The target is a tetratricopeptide repeat protein, with this sequence: MQGMTERLETMLAKGTDNMLLRFSLGKAYAEQDCFGDAERHLRVALEFDPDYSVAWKWLGKACLGQGDKAGARAAWESGLEAARARGDQQVVKELQVFMKRLDKEAAQEGGAAQEA

Its site is mostly helical, with neighbouring loops, and mixes hydrophobic side chains with charged ones. The binder is a 78-residue minibinder that faces the site with helices 1 and 3, and it starts as: SKEEEKEIIKKDKEILEDMAEVMKKELPKSDPGLRDDLEMVMKRVKEAKEGKDLEKLLLVLIKLFNAYKKEIKELKKQ

Every structure and every verdict on binding here comes from computation, and none from experiment. Each design makes replacements in the binder and is compared with the baseline, the best design so far.

Q: What does Gly51Gln + Phe65Tyr do? Both sit on helix 3, where Gly51 grazes the target's Arg7 and Phe65 rests on its Asn18, Met19 and Leu20.

A: The modelled interface improves, and this becomes the baseline. Gln51 reaches the target's Met1 and hydrogen-bonds to the backbone of its Gln2, while Tyr65 stays against Asn18 and Leu20. The hold on the target's N-terminus may explain the gain, though neither replacement is tested alone.

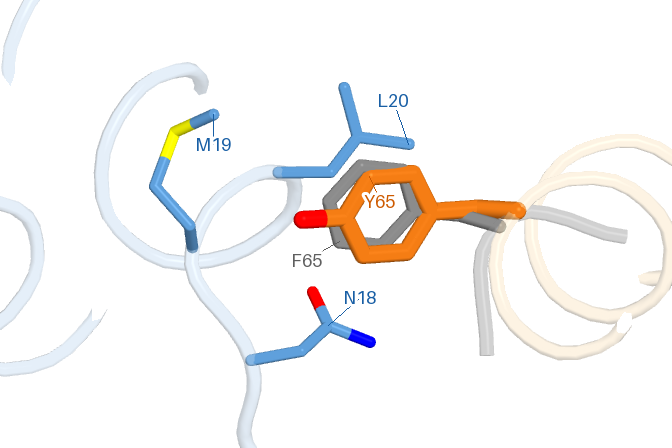
Phe65Tyr beside target Asn18, Met19 and Leu20, with the old side chain gray, the new one orange and target residues blue. Here and below, any dashes link polar atoms that lie close in one sampled model; the discussion ignores those that don't recur across predictions.

Q: What about Asp18Lys + Glu55Leu? Asp18, on helix 1, forms a salt bridge with target Lys27 but lies near target Glu31. Glu55, on helix 3, pairs with target Arg7.

A: By the model, this design is far less likely to bind. Lys18 puts a positive charge beside Lys27, and Leu55 touches Arg7 without balancing its charge. Giving up these charge pairs is the probable cost.

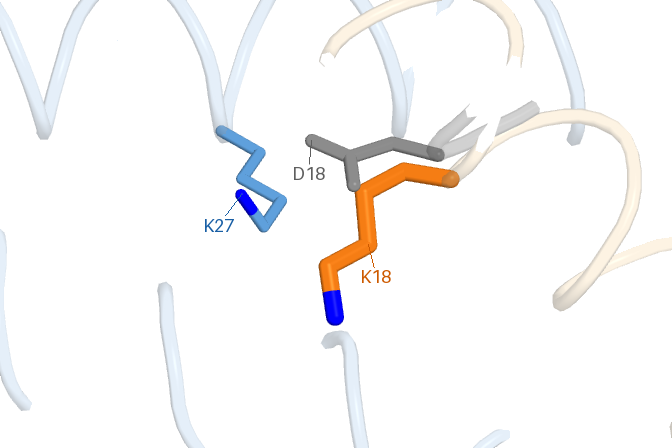
Asp18Lys beside target Lys27.

Q: How does Glu5Tyr + Met19His fare? On helix 1, Glu5 touches target Met1, and the binder's Met19 lies against target Leu20 and Ser24.

A: The modelled interface deteriorates. His19 meets the target's Leu20 and Phe23 and hydrogen-bonds to its Tyr52, but Tyr5 finds no lasting partner. The binder shifts, losing contacts with target Met1 and Gly3 and a hydrogen bond to the Met4 backbone, which may outweigh what histidine adds.

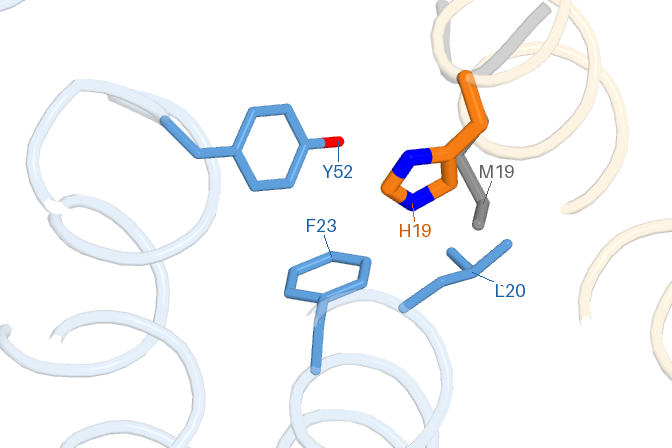
Met19His with target Leu20, Phe23 and Tyr52, the old binder superimposed on the new pose.

Q: What follows from Asp18Thr + Glu55Asp? The old side chains form salt bridges with target Lys27 and Arg7 respectively.

A: The design is more likely to bind, by the model, and both replacements carry forward. Thr18 lies against target Phe23 and hydrogen-bonds to Lys27, while the shorter Asp55 keeps the bridge to Arg7. Threonine plausibly helps by engaging Lys27 without being repelled by the target's Glu31.

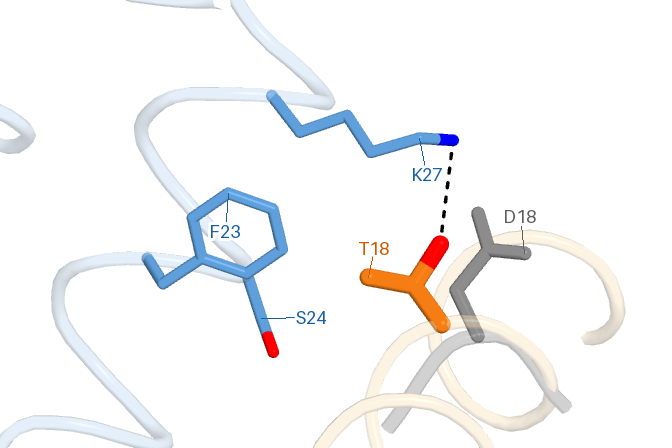
Asp18Thr with target Phe23, Ser24 and Lys27.

Q: And Glu5Lys + Asp12Glu + Tyr65Leu? Glu5 touches target Met1. Asp12, also on helix 1, sits against target Gly3 and Met4, hydrogen-bonding to the latter's backbone. Tyr65 covers target Asn18 and Leu20.

A: The modelled interface deteriorates sharply. The binder can no longer be placed reliably, so there are no new contacts to show which replacement is responsible.

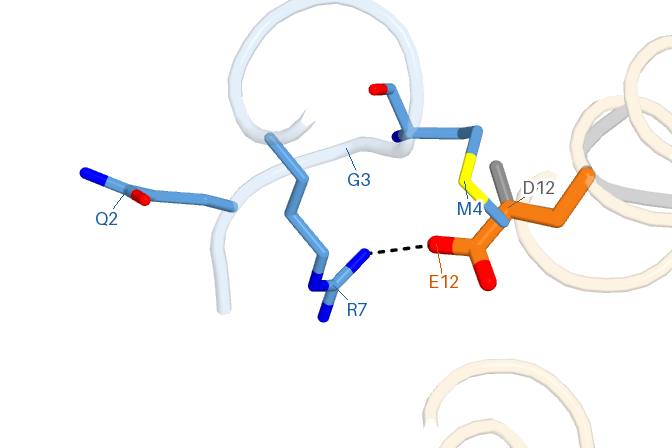
Asp12Glu with target Gln2, Gly3, Met4 and Arg7.

Q: What happens with Met19Ser + Gln51Gly? The binder's Met19 nestles among target Leu8, Leu20 and Ser24, while Gln51 holds target Met1 and the Gln2 backbone.

A: Binding becomes far less likely, by the model, and no dependable arrangement of the complex emerges. Both replacements cut back side chains that reached the target, so lost packing is a reasonable guess.

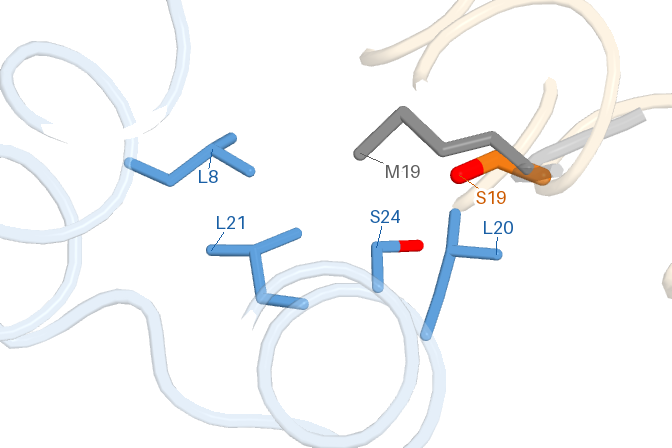
Met19Ser with target Leu8, Leu20, Leu21 and Ser24, the variant superimposed on the earlier design's pose.

Q: Where does Asp12Asn + Glu26Phe lead? Asp12 hydrogen-bonds to the target's Met4 backbone. Glu26, further along helix 1, touches target Tyr52 and pairs with target Arg86, close to the like charge of Asp49.

A: There is a large deterioration in the modelled interface. Asn12 keeps the backbone bond, and Phe26 lies against the target's Met19, Asp49 and Tyr52, with no salt bridge. The binder's Lys25 also loses packing, and its Gln51 a hydrogen bond. A bulky ring may fit poorly here, but the effects of the two replacements cannot be separated.

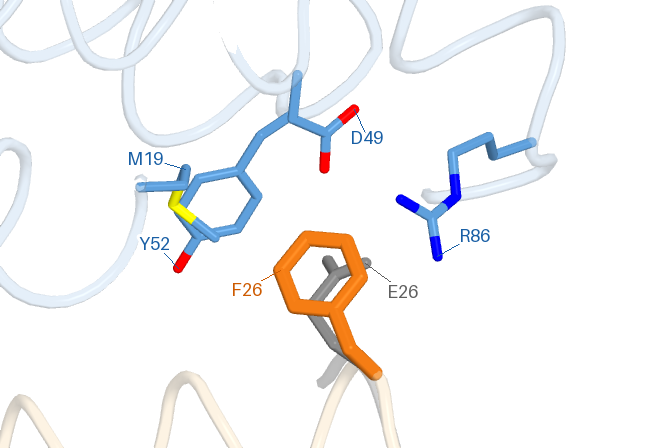
Glu26Phe with target Met19, Asp49, Tyr52 and Arg86.

Q: What should we expect of Ile8Thr + Thr18Asp? On helix 1, Ile8 touches target Met1, and Thr18 engages target Phe23 and Lys27.

A: This design is less likely to bind, by the model. Thr8 still touches Met1. Asp18 regains the salt bridge to Lys27, but leaves Phe23 and again sits near target Glu31. That fits a preference for threonine at 18, although Thr8 may contribute.

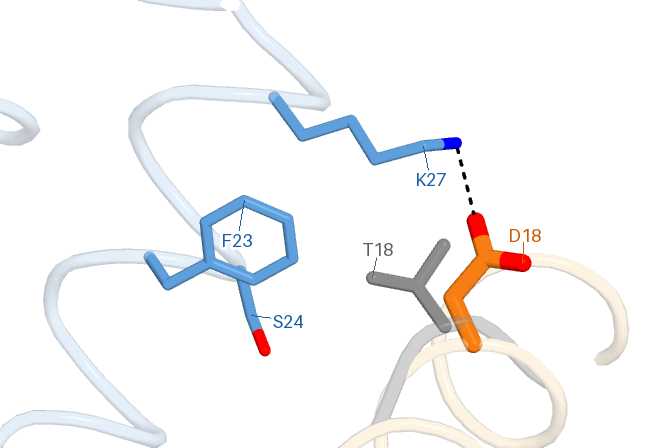
Thr18Asp with target Phe23, Ser24 and Lys27.

Q: How about Glu26Lys + Tyr65Phe? Glu26 lies among target Asp49, Tyr52 and Arg86, and Tyr65 rests on target Asn18 and Leu20.

A: The modelled interface holds about level, and the baseline stays. Lys26 pairs with Asp49, apparently trading one salt bridge for another. Phe65 touches the same residues as tyrosine, suggesting that the hydroxyl matters little.

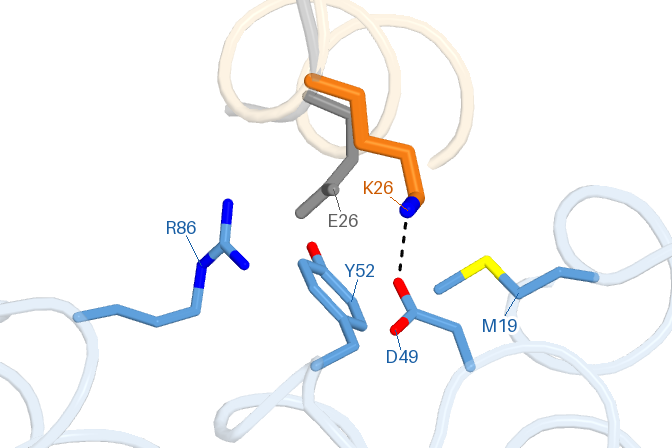
Glu26Lys with target Met19, Asp49, Tyr52 and Arg86.

Q: What comes of Glu14Lys + Lys25Asp + Ile62Val? On helix 1, Glu14 sits near target Glu31, while Lys25 touches target Tyr52 and Val54, has a backbone hydrogen bond with Arg86 and pairs with Asp88. Ile62, on helix 3, contacts target Met11 and Leu21.

A: The modelled interface improves, and all three enter the baseline. Lys14 has no steady partner, Asp25 hydrogen-bonds to Tyr52 and keeps the Arg86 bond, and Val62 retains Met11. Relief of the repulsion at Glu31 and the new hydrogen bond may outweigh the lost salt bridge and packing.

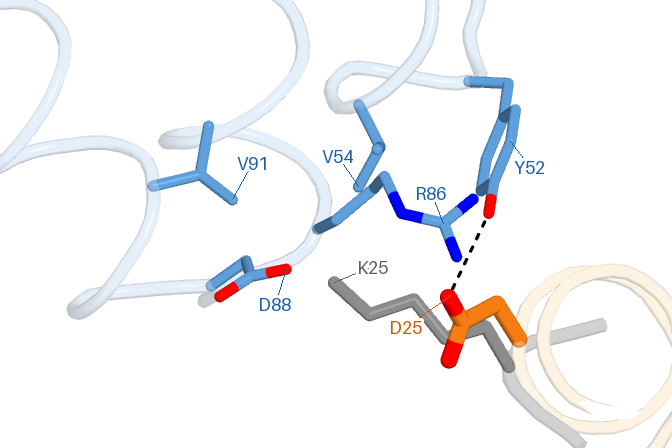
Lys25Asp with target Tyr52, Val54, Arg86, Asp88 and Val91.

Q: What does Lys11Arg + Leu58Phe bring? Lys11, on helix 1, has no regular contact with the target. Leu58, on helix 3, sits among target Met4, Leu8 and Met11.

A: By the model, binding is less likely. Arg11 reaches target Gln32, and Phe58 adds target Arg7 and Leu21, but the binder's Leu16 comes away from Met4. Perhaps the ring crowds a space that leucine already fills well.

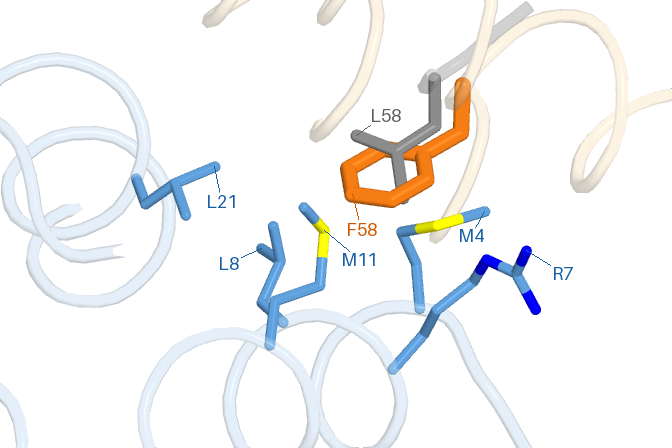
Leu58Phe with target Met4, Arg7, Leu8, Met11 and Leu21.

Q: And Met23Ala + Asp55Ser + Leu59Arg? Met23, on helix 1, lies against target Leu20. On helix 3, Asp55 pairs with target Arg7, and Leu59 brushes target Met11.

A: The modelled interface deteriorates. Ala23 hardly reaches Leu20, Ser55 offers Arg7 a hydrogen bond in place of a salt bridge, and Arg59 settles on nothing. Thinner packing and the missing charge are both plausible causes.

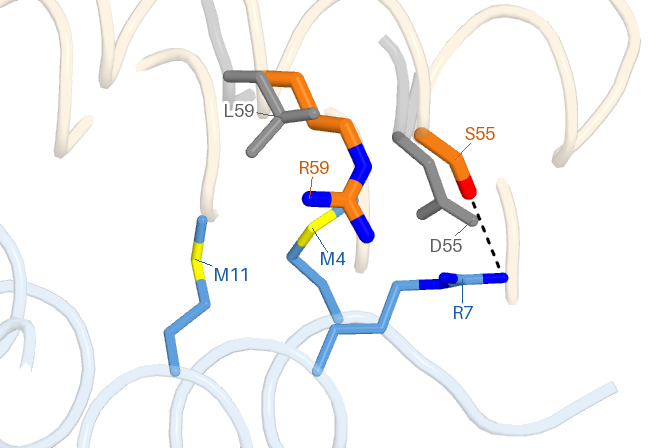
Asp55Ser + Leu59Arg with target Met4, Arg7 and Met11.

Q: How does Ile8Tyr + Thr18Tyr compare? Ile8 touches target Met1, and Thr18 fits against target Phe23, Ser24 and Lys27, hydrogen-bonding to the lysine.

A: It is less likely to bind, by the model. Tyr8 stays on Met1. Tyr18 extends to target Ala28 and hydrogen-bonds to Glu31, but gives up Phe23 and the hydrogen bond to Lys27. The compact threonine may simply fit this spot better.

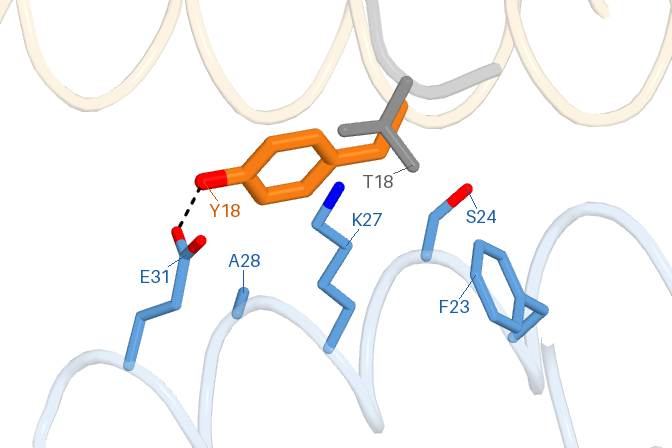
Thr18Tyr with target Phe23, Ser24, Lys27, Ala28 and Glu31.

Q: What happens with Asp12Gly + Asn66Ile? Asp12 touches target Gly3 and Met4 and bonds to the Met4 backbone. Asn66, on helix 3, hydrogen-bonds to target Asn18.

A: The model finds this design more likely to bind, and it becomes the baseline. Gly12 only skims Met4, and Ile66 just brushes target Thr16 and Asn18. With hydrogen bonds lost, the contacts do not explain the gain. One possibility is that the old polar groups cost more to strip of water than their bonds repaid.

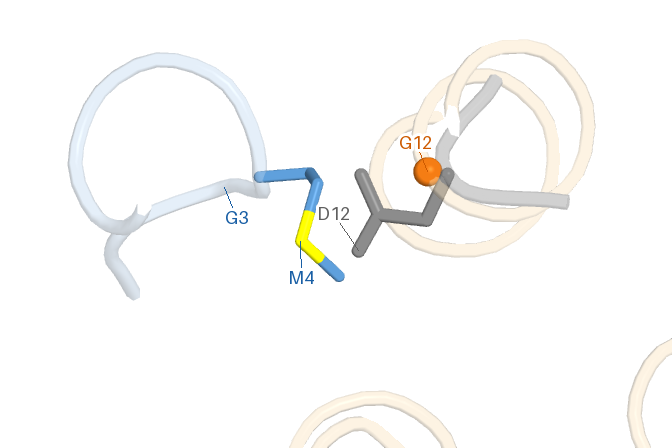
Asp12Gly with target Gly3 and Met4.

Q: What about Leu16Arg + Asp25Ala? Leu16, on helix 1, leans on target Met4. Asp25 hydrogen-bonds to target Tyr52 and has the backbone bond with Arg86.

A: The modelled interface deteriorates greatly, leaving the binder's position uncertain. A charge beside the hydrophobic Met4 could be to blame, as could alanine's inability to make the side-chain bond to Tyr52.

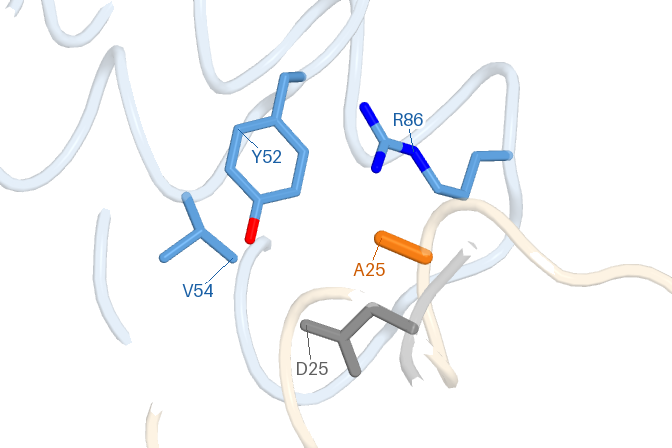
Asp25Ala with target Tyr52, Val54 and Arg86.

Q: Where does Glu26Lys + Leu64Thr take us? Glu26 pairs with target Arg86 near target Asp49, while Leu64, on helix 3, has no consistent target partner.

A: By the model, binding is about as likely as before, so the baseline stands. Lys26 touches the target's Met19 and Tyr52 and pairs with its Asp49 and Asp51, but faces the like charge of Arg86. Thr64 stays out of contact. Gains and losses seem to cancel.

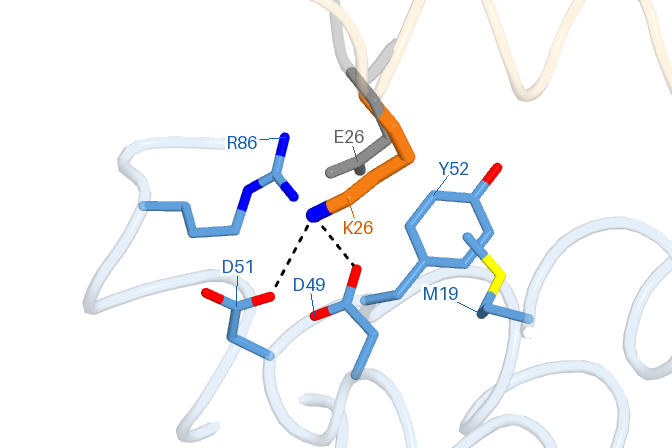
Glu26Lys with target Met19, Asp49, Asp51, Tyr52 and Arg86.

Q: What follows from Ile9Met + Glu26Leu? Ile9, on helix 1, touches target Met1, and Glu26 lies between target Asp49 and Arg86.

A: The modelled interface neither improves nor deteriorates appreciably, and neither replacement is kept. Met9 loses Met1, and Leu26 only grazes the target's Met19, Tyr52 and Arg86. Removing an attraction together with a repulsion may leave little net change.

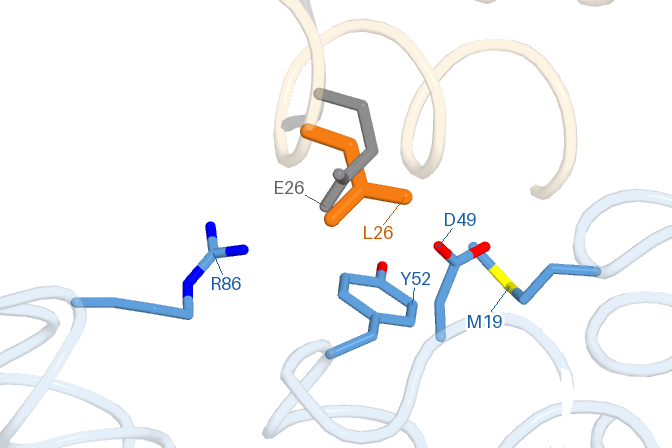
Glu26Leu with target Met19, Asp49, Tyr52 and Arg86.

Q: How does Ile8Met + Asp31Asn + Val60Ile fare? Ile8 touches target Met1. Neither Asp31, in a binder loop, nor Val60, on helix 3, has a steady target contact.

A: The predicted likelihood of binding is essentially unchanged, and the baseline remains. Met8 touches target Met1 and Gly3, while the binder's Ile9 loses Met1, which looks like an even exchange. Asn31 and Ile60 find no partners.

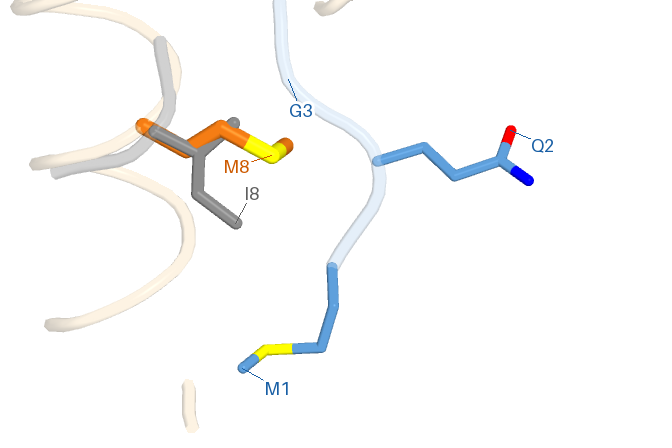
Ile8Met with target Met1, Gln2 and Gly3.

The best design overall is the baseline reached with Asp12Gly + Asn66Ile. It carries Asp12Gly + Glu14Lys + Asp18Thr + Lys25Asp + Gly51Gln + Glu55Asp + Ile62Val + Phe65Tyr + Asn66Ile. By the model, it is far more likely to bind than the start, and its interface is predicted with confidence.

Its sequence is: SKEEEKEIIKKGKKILETMAEVMKDELPKSDPGLRDDLEMVMKRVKEAKEQKDLDKLLLVLVKLYIAYKKEIKELKKQ

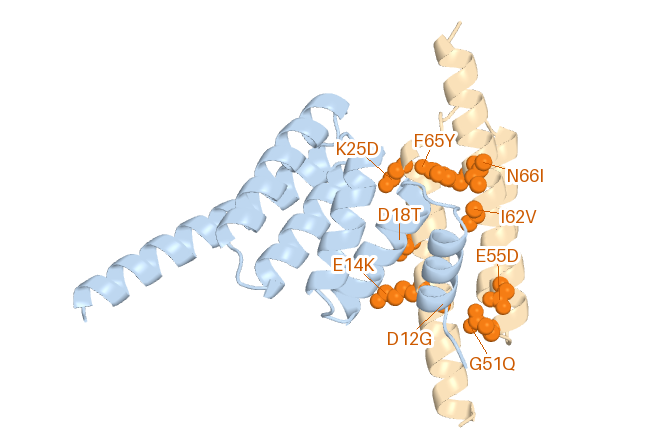
The whole final complex, with the target pale blue, the binder pale orange and side chains that differ from the start as orange spheres.

What, then, does this target want? The predictions favor a hydrophobic centre of moderately sized side chains. Binder Ile15, Leu16, Leu58 and Val62 cover the target's Met4, Leu8 and Met11 between them. Binder Met19, Val22, Met23 and an aromatic ring at 65 surround target Leu20, while Ile8, Ile9 and Gln51 meet target Met1.

Around that centre, they favor an acid at binder position 55 for target Arg7, a small, neutral hydrogen-bonding threonine at 18 for Lys27, and aspartate at 25 for Tyr52. Lysine at 14 pairs with target Glu31 in the final model. Glycine at 12 and isoleucine at 66 are favored together, and position 26 appears to accept glutamate, lysine or leucine.

The predictions disfavor designs with polar or charged residues at binder positions 16 or 19, a charge at 18, no acid at 55, or bulky rings at 18, 26 or 58. Because the replacements always come in groups, each of these preferences remains an inference.